Mutating an antibody Fv against a DeoR family regulator

The target is a DeoR family transcriptional regulator from Gammaproteobacteria, possibly a single domain of it: MTRQCIQQVHFSKAFIGIDGWQPETGFTGRDMMRTDVVNAVLEKECEAIVLTDSSKFGAVHSYSIGPVERFNRVITDSKIRASDLMYLEHSKLTVHVVDI

The starting Fv, with VH and VL each numbered sequentially: VH: DVQLQESGPSLVKPSQTLSLTCSVTGDSITRGIWSWIRKFPGNRLEYMGYVNYNGSTYYNPSLKSRISITRDTSKNQYYLDLNSVTTEDTATYYCANLGKEYWGQGTLVTVSA VL: DIVLTQSPATLSVTPGNSVSLSCRASQSVRFYLHWYQQKSHESPRLLIKYASTLESGIPSRFRGRGRGTRFRLSINSVETEDFGMYFCQQALEDPLTFGGGTKLEIK

Modelled complex:
């Protein structure tokens, strides 16, 4: 039902929360049902924007959100490690860092 | 197109401060991480440090008491100051953004009496 | 600091032949290892990022392999434009460090 409802809605941007990210696994989620909703949203023609705090970088959870290439931008806070920021930049993501 | 250009003196006397400017065009220094790297005679490369998107800095511990990296966002420039130089600081100095893979052409600075 | 040791220091090759360059880290850098080429009077140019990913615009004759402490850069069928210096660089932890370089020269 949730996937079917998403298919009937038109939107230009989607703000996606994540639970973890590592280069090896990409973006991941803790909850199968929530992750499935997110992946259904990513199937739509929209700009996909990750919005997360920096504590998620380095964490890994059971369910894949992706693929990484589907995303356009990442918005995170200033505590992101330099190595993680550089990796995201090498993956061609536009990274916006905001102060907290 | 993004360009990084180093500028500053090519000759500095021992005990003085080496000061360099990196001028950035085509991208904003308020995004990403902006570094200084040097190459010594004999081809050894050393990562000196950076200033990042919010003005925070990192300095290589081998240089920490002597190095300062600053920026002027209104000019889209960032700077290297290296205090108390010796002949061992003779090198080609590069400004760079390693996340986006921008490099300046490098500038040779000779430290000589 | 993570020390990167490159070998050989110099490698002479006839164009058309293949070569392999080595980089050894003093401790694991996982896959956070980059390869750069630098020709005389030029800035370093990224060839391979994160051990094995070819940078956009780099010819497919370049190939990176390795994980942990041992890494190799292979150049299949060396071309005249490939001669110059090659550096490995670890990107796992600050300070970022570079290997001592391998000079690739015409035999």
């Amino acid at each position: 039902m949730t996937r079917q409802c998403i298919q009937q809605v038109h939107f230009s941007k989607a703000f996606i929360g994540i639970d973890g990210w590592q280069p090896e696994t990409g973006f991941t989620g803790r909850d199968m049902m929530r992750t499935d909703v997110v992946n259904a949203v990513l199937e739509k023609e929209c700009e996909a924007i990750v919005l997360t705090d920096s504590s998620k970088f380095g964490a890994v959870h059971s369910y894949s959100i992706g693929p990484v290439e589907r995303f356009n931008r990442v918005i995170t806070d200033s505590k992101i490690r330099a190595s993680d920021l550089m990796y995201l930049e090498h993956s061609k993501l536009t990274v916006h860092v905001v102060d907290i | 197109d993004v360009q990084l250009q180093e500028s500053g003196p090519s000759l500095v006397k021992p005990s003085q401060t080496l000061s360099l400017t990196c001028s950035v065009t085509g991208d904003s220094i308020t995004r990403g991480i902006w570094s200084w790297i040097r190459k010594f005679p004999g081809n050894r490369l050393e990562y000196m440090g950076y200033v990042n998107y919010n003005g925070s800095t990192y300095y290589n511990p081998s240089l920490k008491s002597r190095i300062s990296i600053t920026r002027d966002t209104s000019k889209n420039q960032y700077y290297l100051d290296l205090n108390s130089v010796t002949t061992e600081d003779t090198a080609t100095y590069y400004c760079a953004n390693l996340g986006k893979e921008y490099w300046g052409q490098g500038t040779l600075v000779t430290v000589s009496a | 600091d993570i020390v990167l040791t490159q070998s050989p220091a110099t490698l002479s090759v006839t164009p058309g032949n293949s070569v392999s360059l080595s980089c050894r880290a003093s401790q694991s850098v996982r896959f956070y290892l980059h390869w750069y080429q630098q020709k005389s009077h030029e800035s370093p140019r990224l060839l391979i990022k994160y051990a094995s990913t070819l940078e956009s615009g780099i010819p497919s004759r370049f190939r990176g392999r390795g994980r942990g402490t041992r890494f190799r850069l292979s150049i299949n069928s060396v071309e005249t434009e490939d001669f110059g210096m090659y550096f490995c660089q670890q990107a796992l932890e600050d300070p970022l460090t570079f290997g001592g370089g391998t000079k690739l020269e015409i035999k």

All structures and effects described here are computed predictions of the interface, not measurements.

VL Y50F, in CDR-L2, is predicted to stabilize the complex. The tyrosine lies against target Y87 and H90 and hydrogen-bonds to the Y87 backbone. Phenylalanine gives up that bond but keeps both ring contacts and adds target P23, while VL Y32 settles against P23 and Y87. Closer nonpolar packing seems to outweigh the lost bond, and the mutation is carried forward.

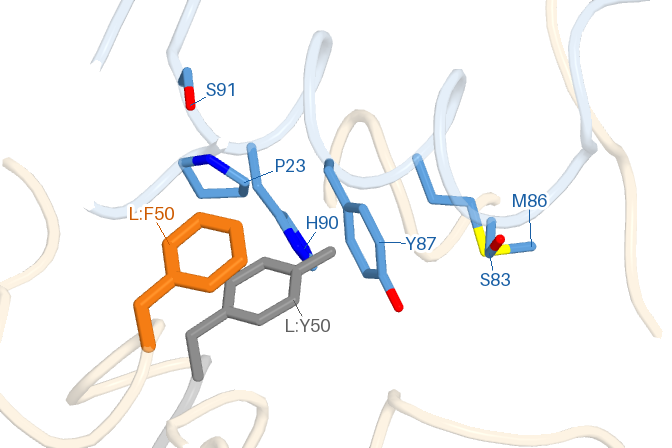
VL Y50F near target P23, Y87 and H90, with the old side chain gray, the new one orange and target residues blue. Dashes in these pictures mark polar contacts in a single prediction; the text follows the consensus of the predictions, so the two can differ.

A mutant combining VH G32E, VH E101N and VL A91I is much less likely to bind, by the model, which finds no reliable placement for it. Beforehand, VH G32 in CDR-H1 grazes target L85 and E89, VH E101 in CDR-H3 hydrogen-bonds to target H90, and the backbone of VL A91 in CDR-L3 bonds to target Y87. An acid near E89 or a bulky isoleucine near Y87 could each be responsible.

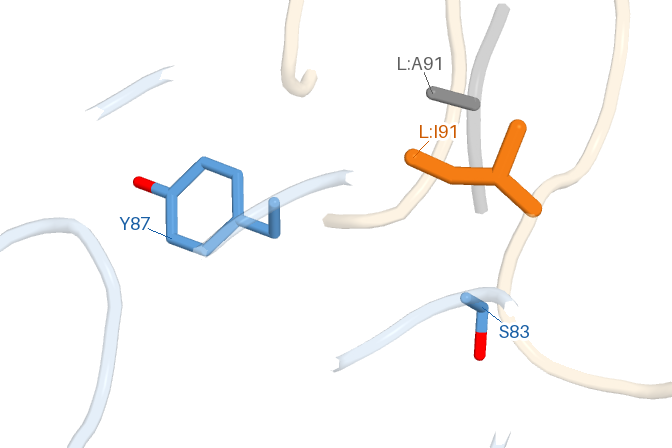
VL A91I with target S83 and Y87.

VH G99H with VL F31N is computed to be unfavorable. In CDR-H3, histidine turns glycine's slight contact into packing with target L85 and M86 and a hydrogen bond to E89. In CDR-L1, asparagine trades phenylalanine's contacts with target P23 and E24 for a bond to Y87. The Fv shifts, and although new contacts form, VH I33 loses target M86 and VH Y50 loses target A82. The gains apparently do not cover the losses.

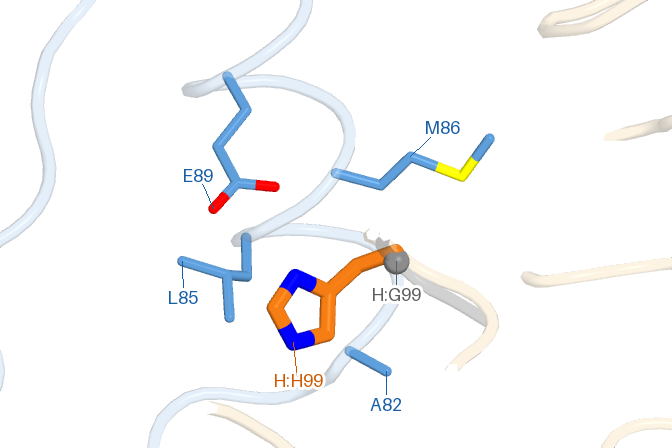
VH G99H with target L85, M86 and E89, the old binder laid onto the new pose.

Together, VH I33V, N52D and Y53F are predicted to be helpful. Valine in CDR-H1 keeps isoleucine's contacts with target A82 and M86 but lets go of L85. In CDR-H2, aspartate just reaches target A82, where asparagine had no consistent partner, and phenylalanine adds target S78 and I80 to tyrosine's contacts with L85 and V97. VH N54 also gains a hydrogen bond to the target S78 backbone. A plain ring plausibly suits this largely aliphatic patch, though no mutation is tested alone. All three join the best design so far.

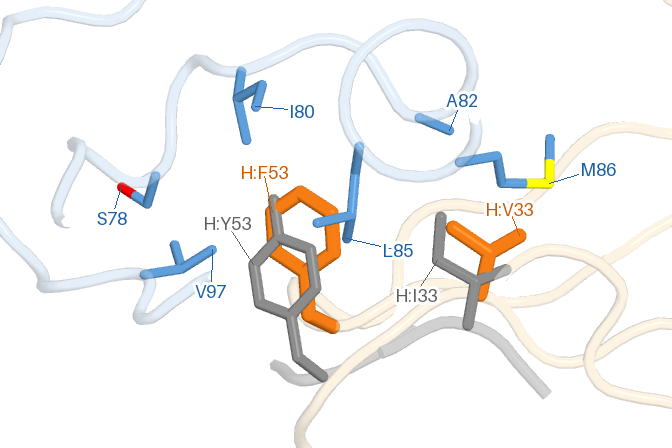
VH Y53F and I33V among target S78, I80, A82, L85, M86 and V97.

The combination of VH Y50H, VH G99D and VL Y32R is predicted to destabilize the complex severely, and no credible arrangement emerges. It replaces the CDR-H2 tyrosine resting on target A82 and the CDR-L1 tyrosine against target P23 and Y87, and puts a carboxylate near target E89. Lost packing and charge repulsion are both reasonable suspects.

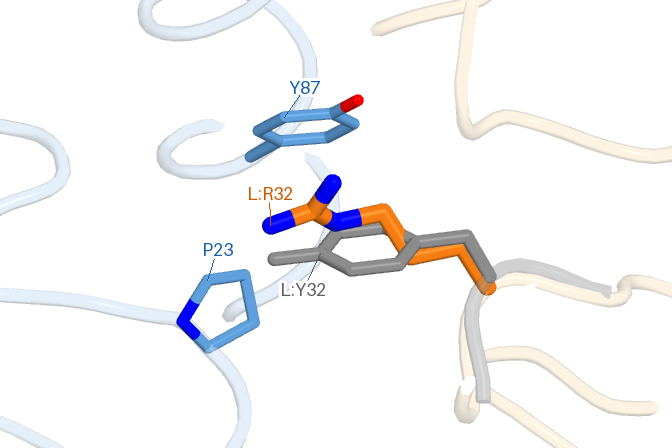
VL Y32R with target P23 and Y87, the mutant laid onto the earlier design's pose.

VH Y50I, VL F31M and VL S56N together are computed to be strongly unfavorable, leaving the docking uncertain. Flat rings against target A82 and against target P23 and E24 give way to aliphatic chains, while the CDR-L2 serine had only brushed target K92. Hydrophobicity alone may not replace a ring's shape, but the blame cannot be assigned.

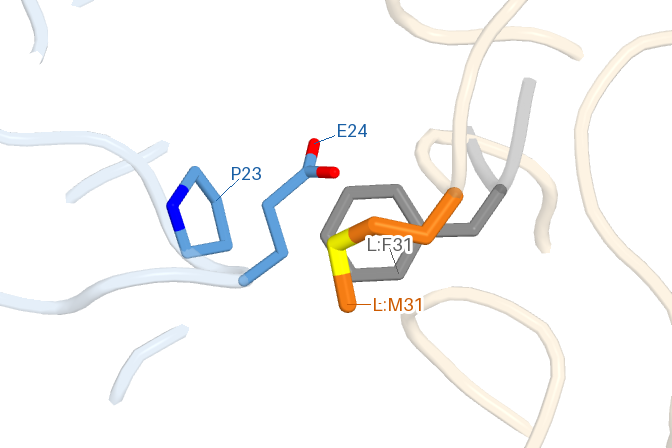
VL F31M with target P23 and E24.

With VH G32P, Y50P and G99N, the Fv is far less likely to bind, by the model, and cannot be placed with confidence. The tyrosine over target A82 goes, as do the glycines skimming the target helix around E89. Proline restricts the backbone and removes its amide hydrogen, so the loops themselves may be distorted.

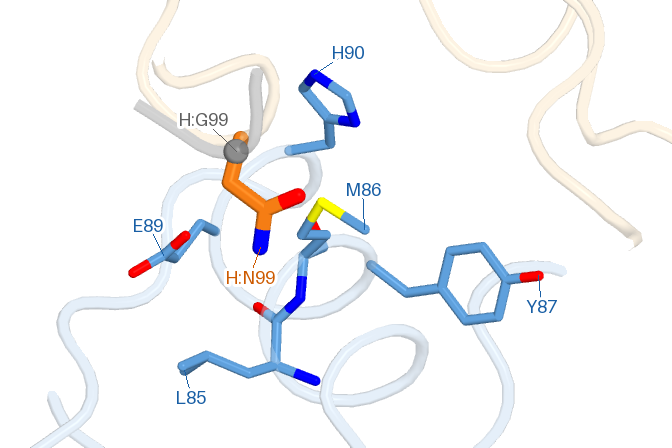
VH G99N with target M86, E89 and H90, the mutant laid onto the earlier design's pose.

VH L98M, in CDR-H3, is predicted to be harmless but no improvement. Both residues hydrogen-bond to target H90 through their backbone, which a similar hydrophobic side chain would be expected to preserve. Leucine stays.

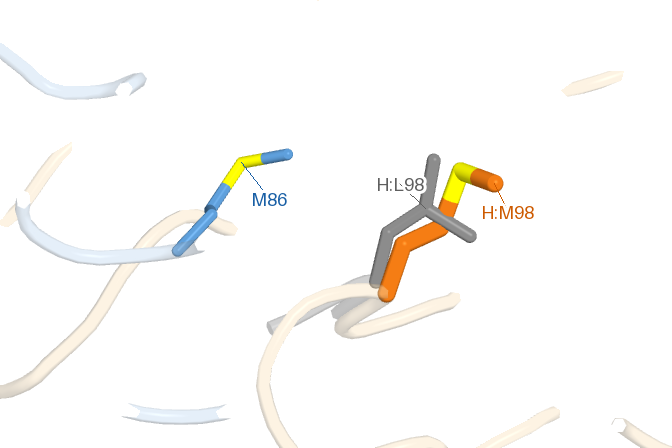
VH L98M beside target M86.

At the same position, VH L98D is predicted to be very harmful. The model no longer settles on a complex, so the fate of the bond to target H90 is unknown. Since methionine is tolerated, the likely trouble is a short, charged side chain near hydrophobic M86 and acidic E89 of the target.

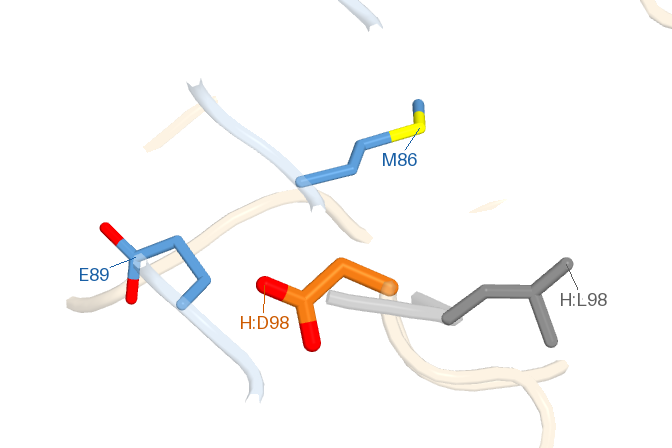
VH L98D with target M86 and E89.

Pairing VH F53E with VH N97W is computed to be highly unfavorable and yields no dependable docking. Glutamate puts a charge where phenylalanine covers target I80, L85 and V97, and tryptophan adds bulk at a CDR-H3 position that had only skirted target E89. Either could disrupt the fit.

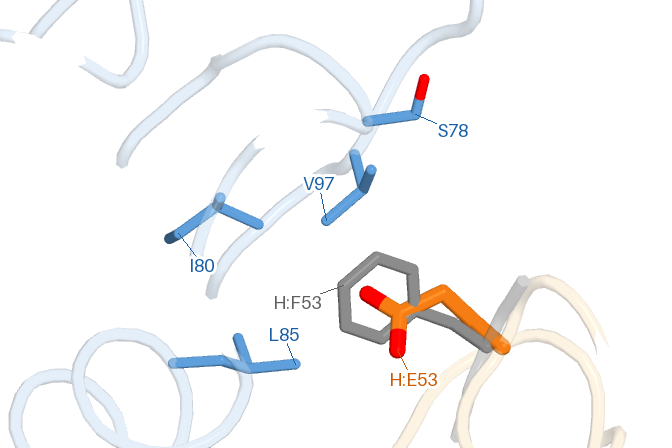
VH F53E with target S78, I80, L85 and V97, the mutant laid onto the earlier design's pose.

VL R30N, in CDR-L1, is predicted to leave stability essentially unchanged. Arginine hydrogen-bonds to target Q22 and forms a salt bridge with E24, whereas asparagine has no lasting contact. These bonds seem to add little, perhaps because framework VL R67 also pairs with target E24. Arginine is retained.

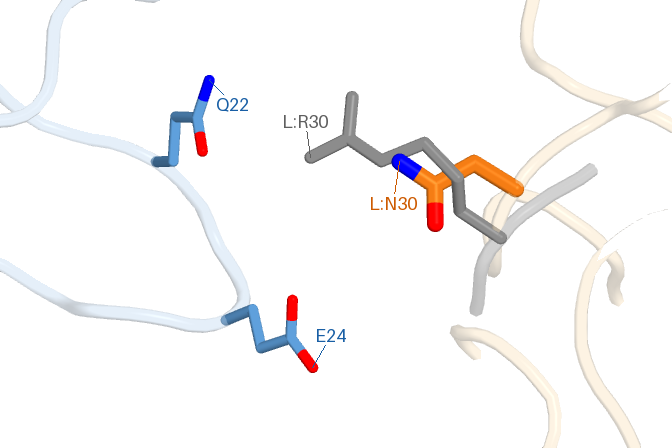
VL R30N with target Q22 and E24.

VH F53Y with VL S56R is predicted to destabilize the complex considerably. Tyrosine keeps target I80, L85 and V97 and gains a bond to the I80 backbone, but loses S78. Arginine, replacing a serine that hardly reached target K92, brings a positive charge close to that lysine. Repulsion is a plausible cause, though the restored hydroxyl may share the cost.

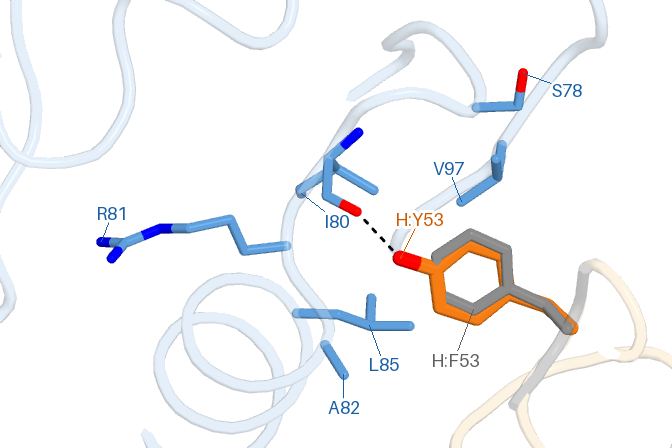
VH F53Y with target S78, I80, L85 and V97.

VL Y32W makes the Fv much less likely to bind, by the model. Tryptophan meets target P23 and Y87 just as tyrosine does, but VL F50 loses its contact with P23. The larger ring may crowd its neighbor, although the contacts hardly explain so large an effect.

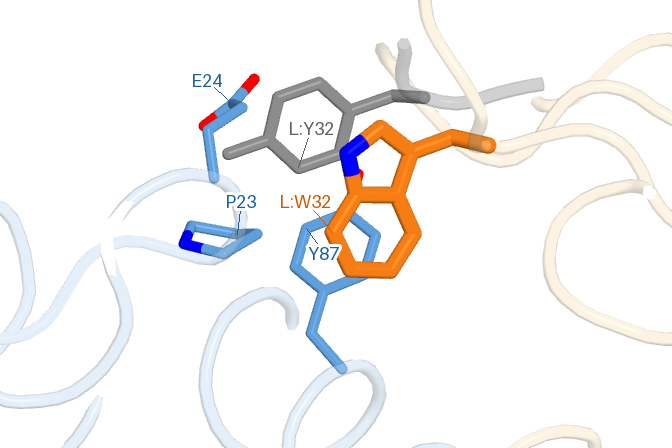
VL Y32W with target P23, E24 and Y87.

VH G99S with VL K49N is computed to be favorable. Where glycine made only glancing contact, serine fits against target M86 and H90 and hydrogen-bonds to E89. The framework lysine had lain against target H90 and bonded to its backbone, but sat close to target K92. Asparagine still bonds to H90, without the like charge. VH L98 gains target M86, while it and VH E101 lose their bonds to target H90 and VH F53 loses target S78. A snugger fit and relieved repulsion may both contribute, and both mutations enter the best design so far.

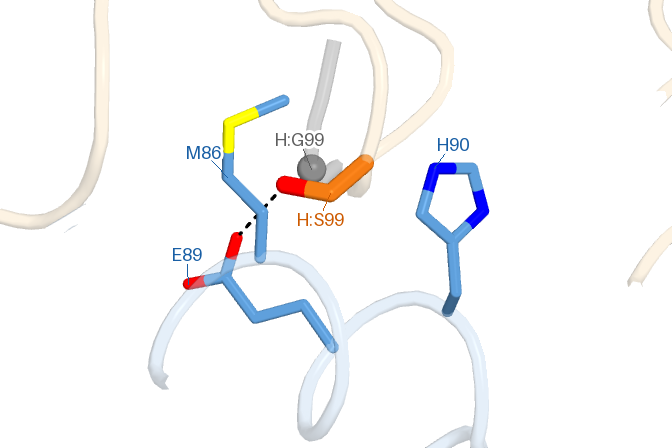
VH G99S with target M86, E89 and H90.

The reversion VL F50Y is predicted to be very harmful, with no trustworthy placement of the Fv. Phenylalanine sits among target P23, Y87 and H90, where an added hydroxyl may be awkward to accommodate. The starting design did dock with this tyrosine, so the cost probably depends on its surroundings.

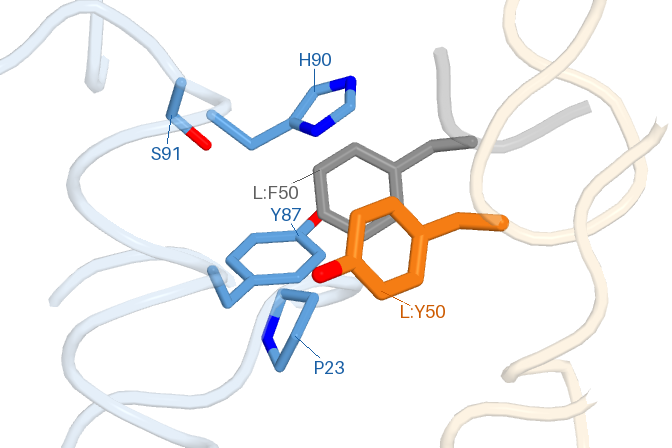
VL F50Y with target P23, Y87 and H90.

When VL F50Y comes with VH K100R and VL E55N, the mutant is computed to be about neutral. Tyrosine keeps target P23 and H90 and exchanges packing with Y87 for a bond to its backbone. In CDR-H3, arginine adds a salt bridge to lysine's contact with target E89. In CDR-L2, asparagine reduces glutamate's salt bridge with target K92 to a hydrogen bond, while VH E101 gains a salt bridge to that lysine. The accompanying mutations apparently offset the tyrosine, but none of the three is adopted.

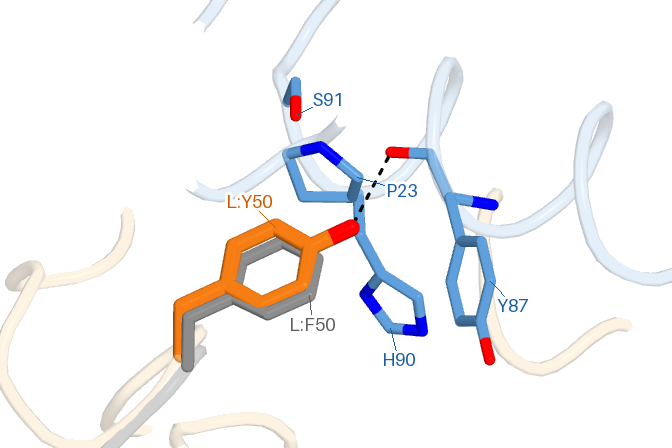
VL F50Y, in the triple mutant, with target P23, Y87 and H90.

The best design overall carries VH I33V, N52D, Y53F and G99S with VL K49N and Y50F. It has a confidently modelled interface and is predicted to form a far more stable complex than the starting Fv: VH: DVQLQESGPSLVKPSQTLSLTCSVTGDSITRGVWSWIRKFPGNRLEYMGYVDFNGSTYYNPSLKSRISITRDTSKNQYYLDLNSVTTEDTATYYCANLSKEYWGQGTLVTVSA VL: DIVLTQSPATLSVTPGNSVSLSCRASQSVRFYLHWYQQKSHESPRLLINFASTLESGIPSRFRGRGRGTRFRLSINSVETEDFGMYFCQQALEDPLTFGGGTKLEIK

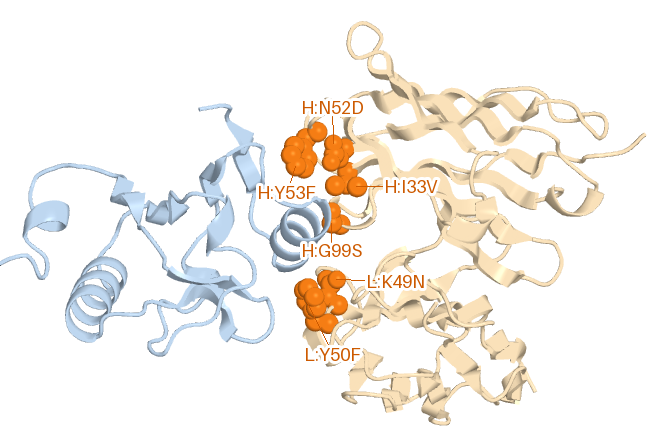
The final complex, with the target pale blue, the binder pale orange and side chains that differ from the start as orange spheres.

The predictions favor a binder that covers the target's helical stretch from A82 to H90 and the patches on either side. On one side, target P23, Y87 and H90 suit modest aromatic rings, with phenylalanine at VL 50 and tyrosine rather than tryptophan at VL 32. On the other, target I80, A82, L85, M86 and V97 suit hydrophobic cover from VH V33, Y50, F53 and a leucine or methionine at VH 98. Small polar residues, VH S99 and VL N49, supply hydrogen bonds to target E89 and H90, although their benefit is seen only as a pair.

The target's charges are met by VH K100 at E89, VL E55 at K92, and VL R30 and R67 at E24, where VL R30 appears dispensable. The clearest things to avoid are aspartate at VH 98, tryptophan at VL 32 and restoring tyrosine alone at VL 50. Combined mutants also argue, less firmly, against acids near target E89, positive charge near target K92, prolines in the contacting loops, and giving up the rings at VH 50, VH 53 and VL 31.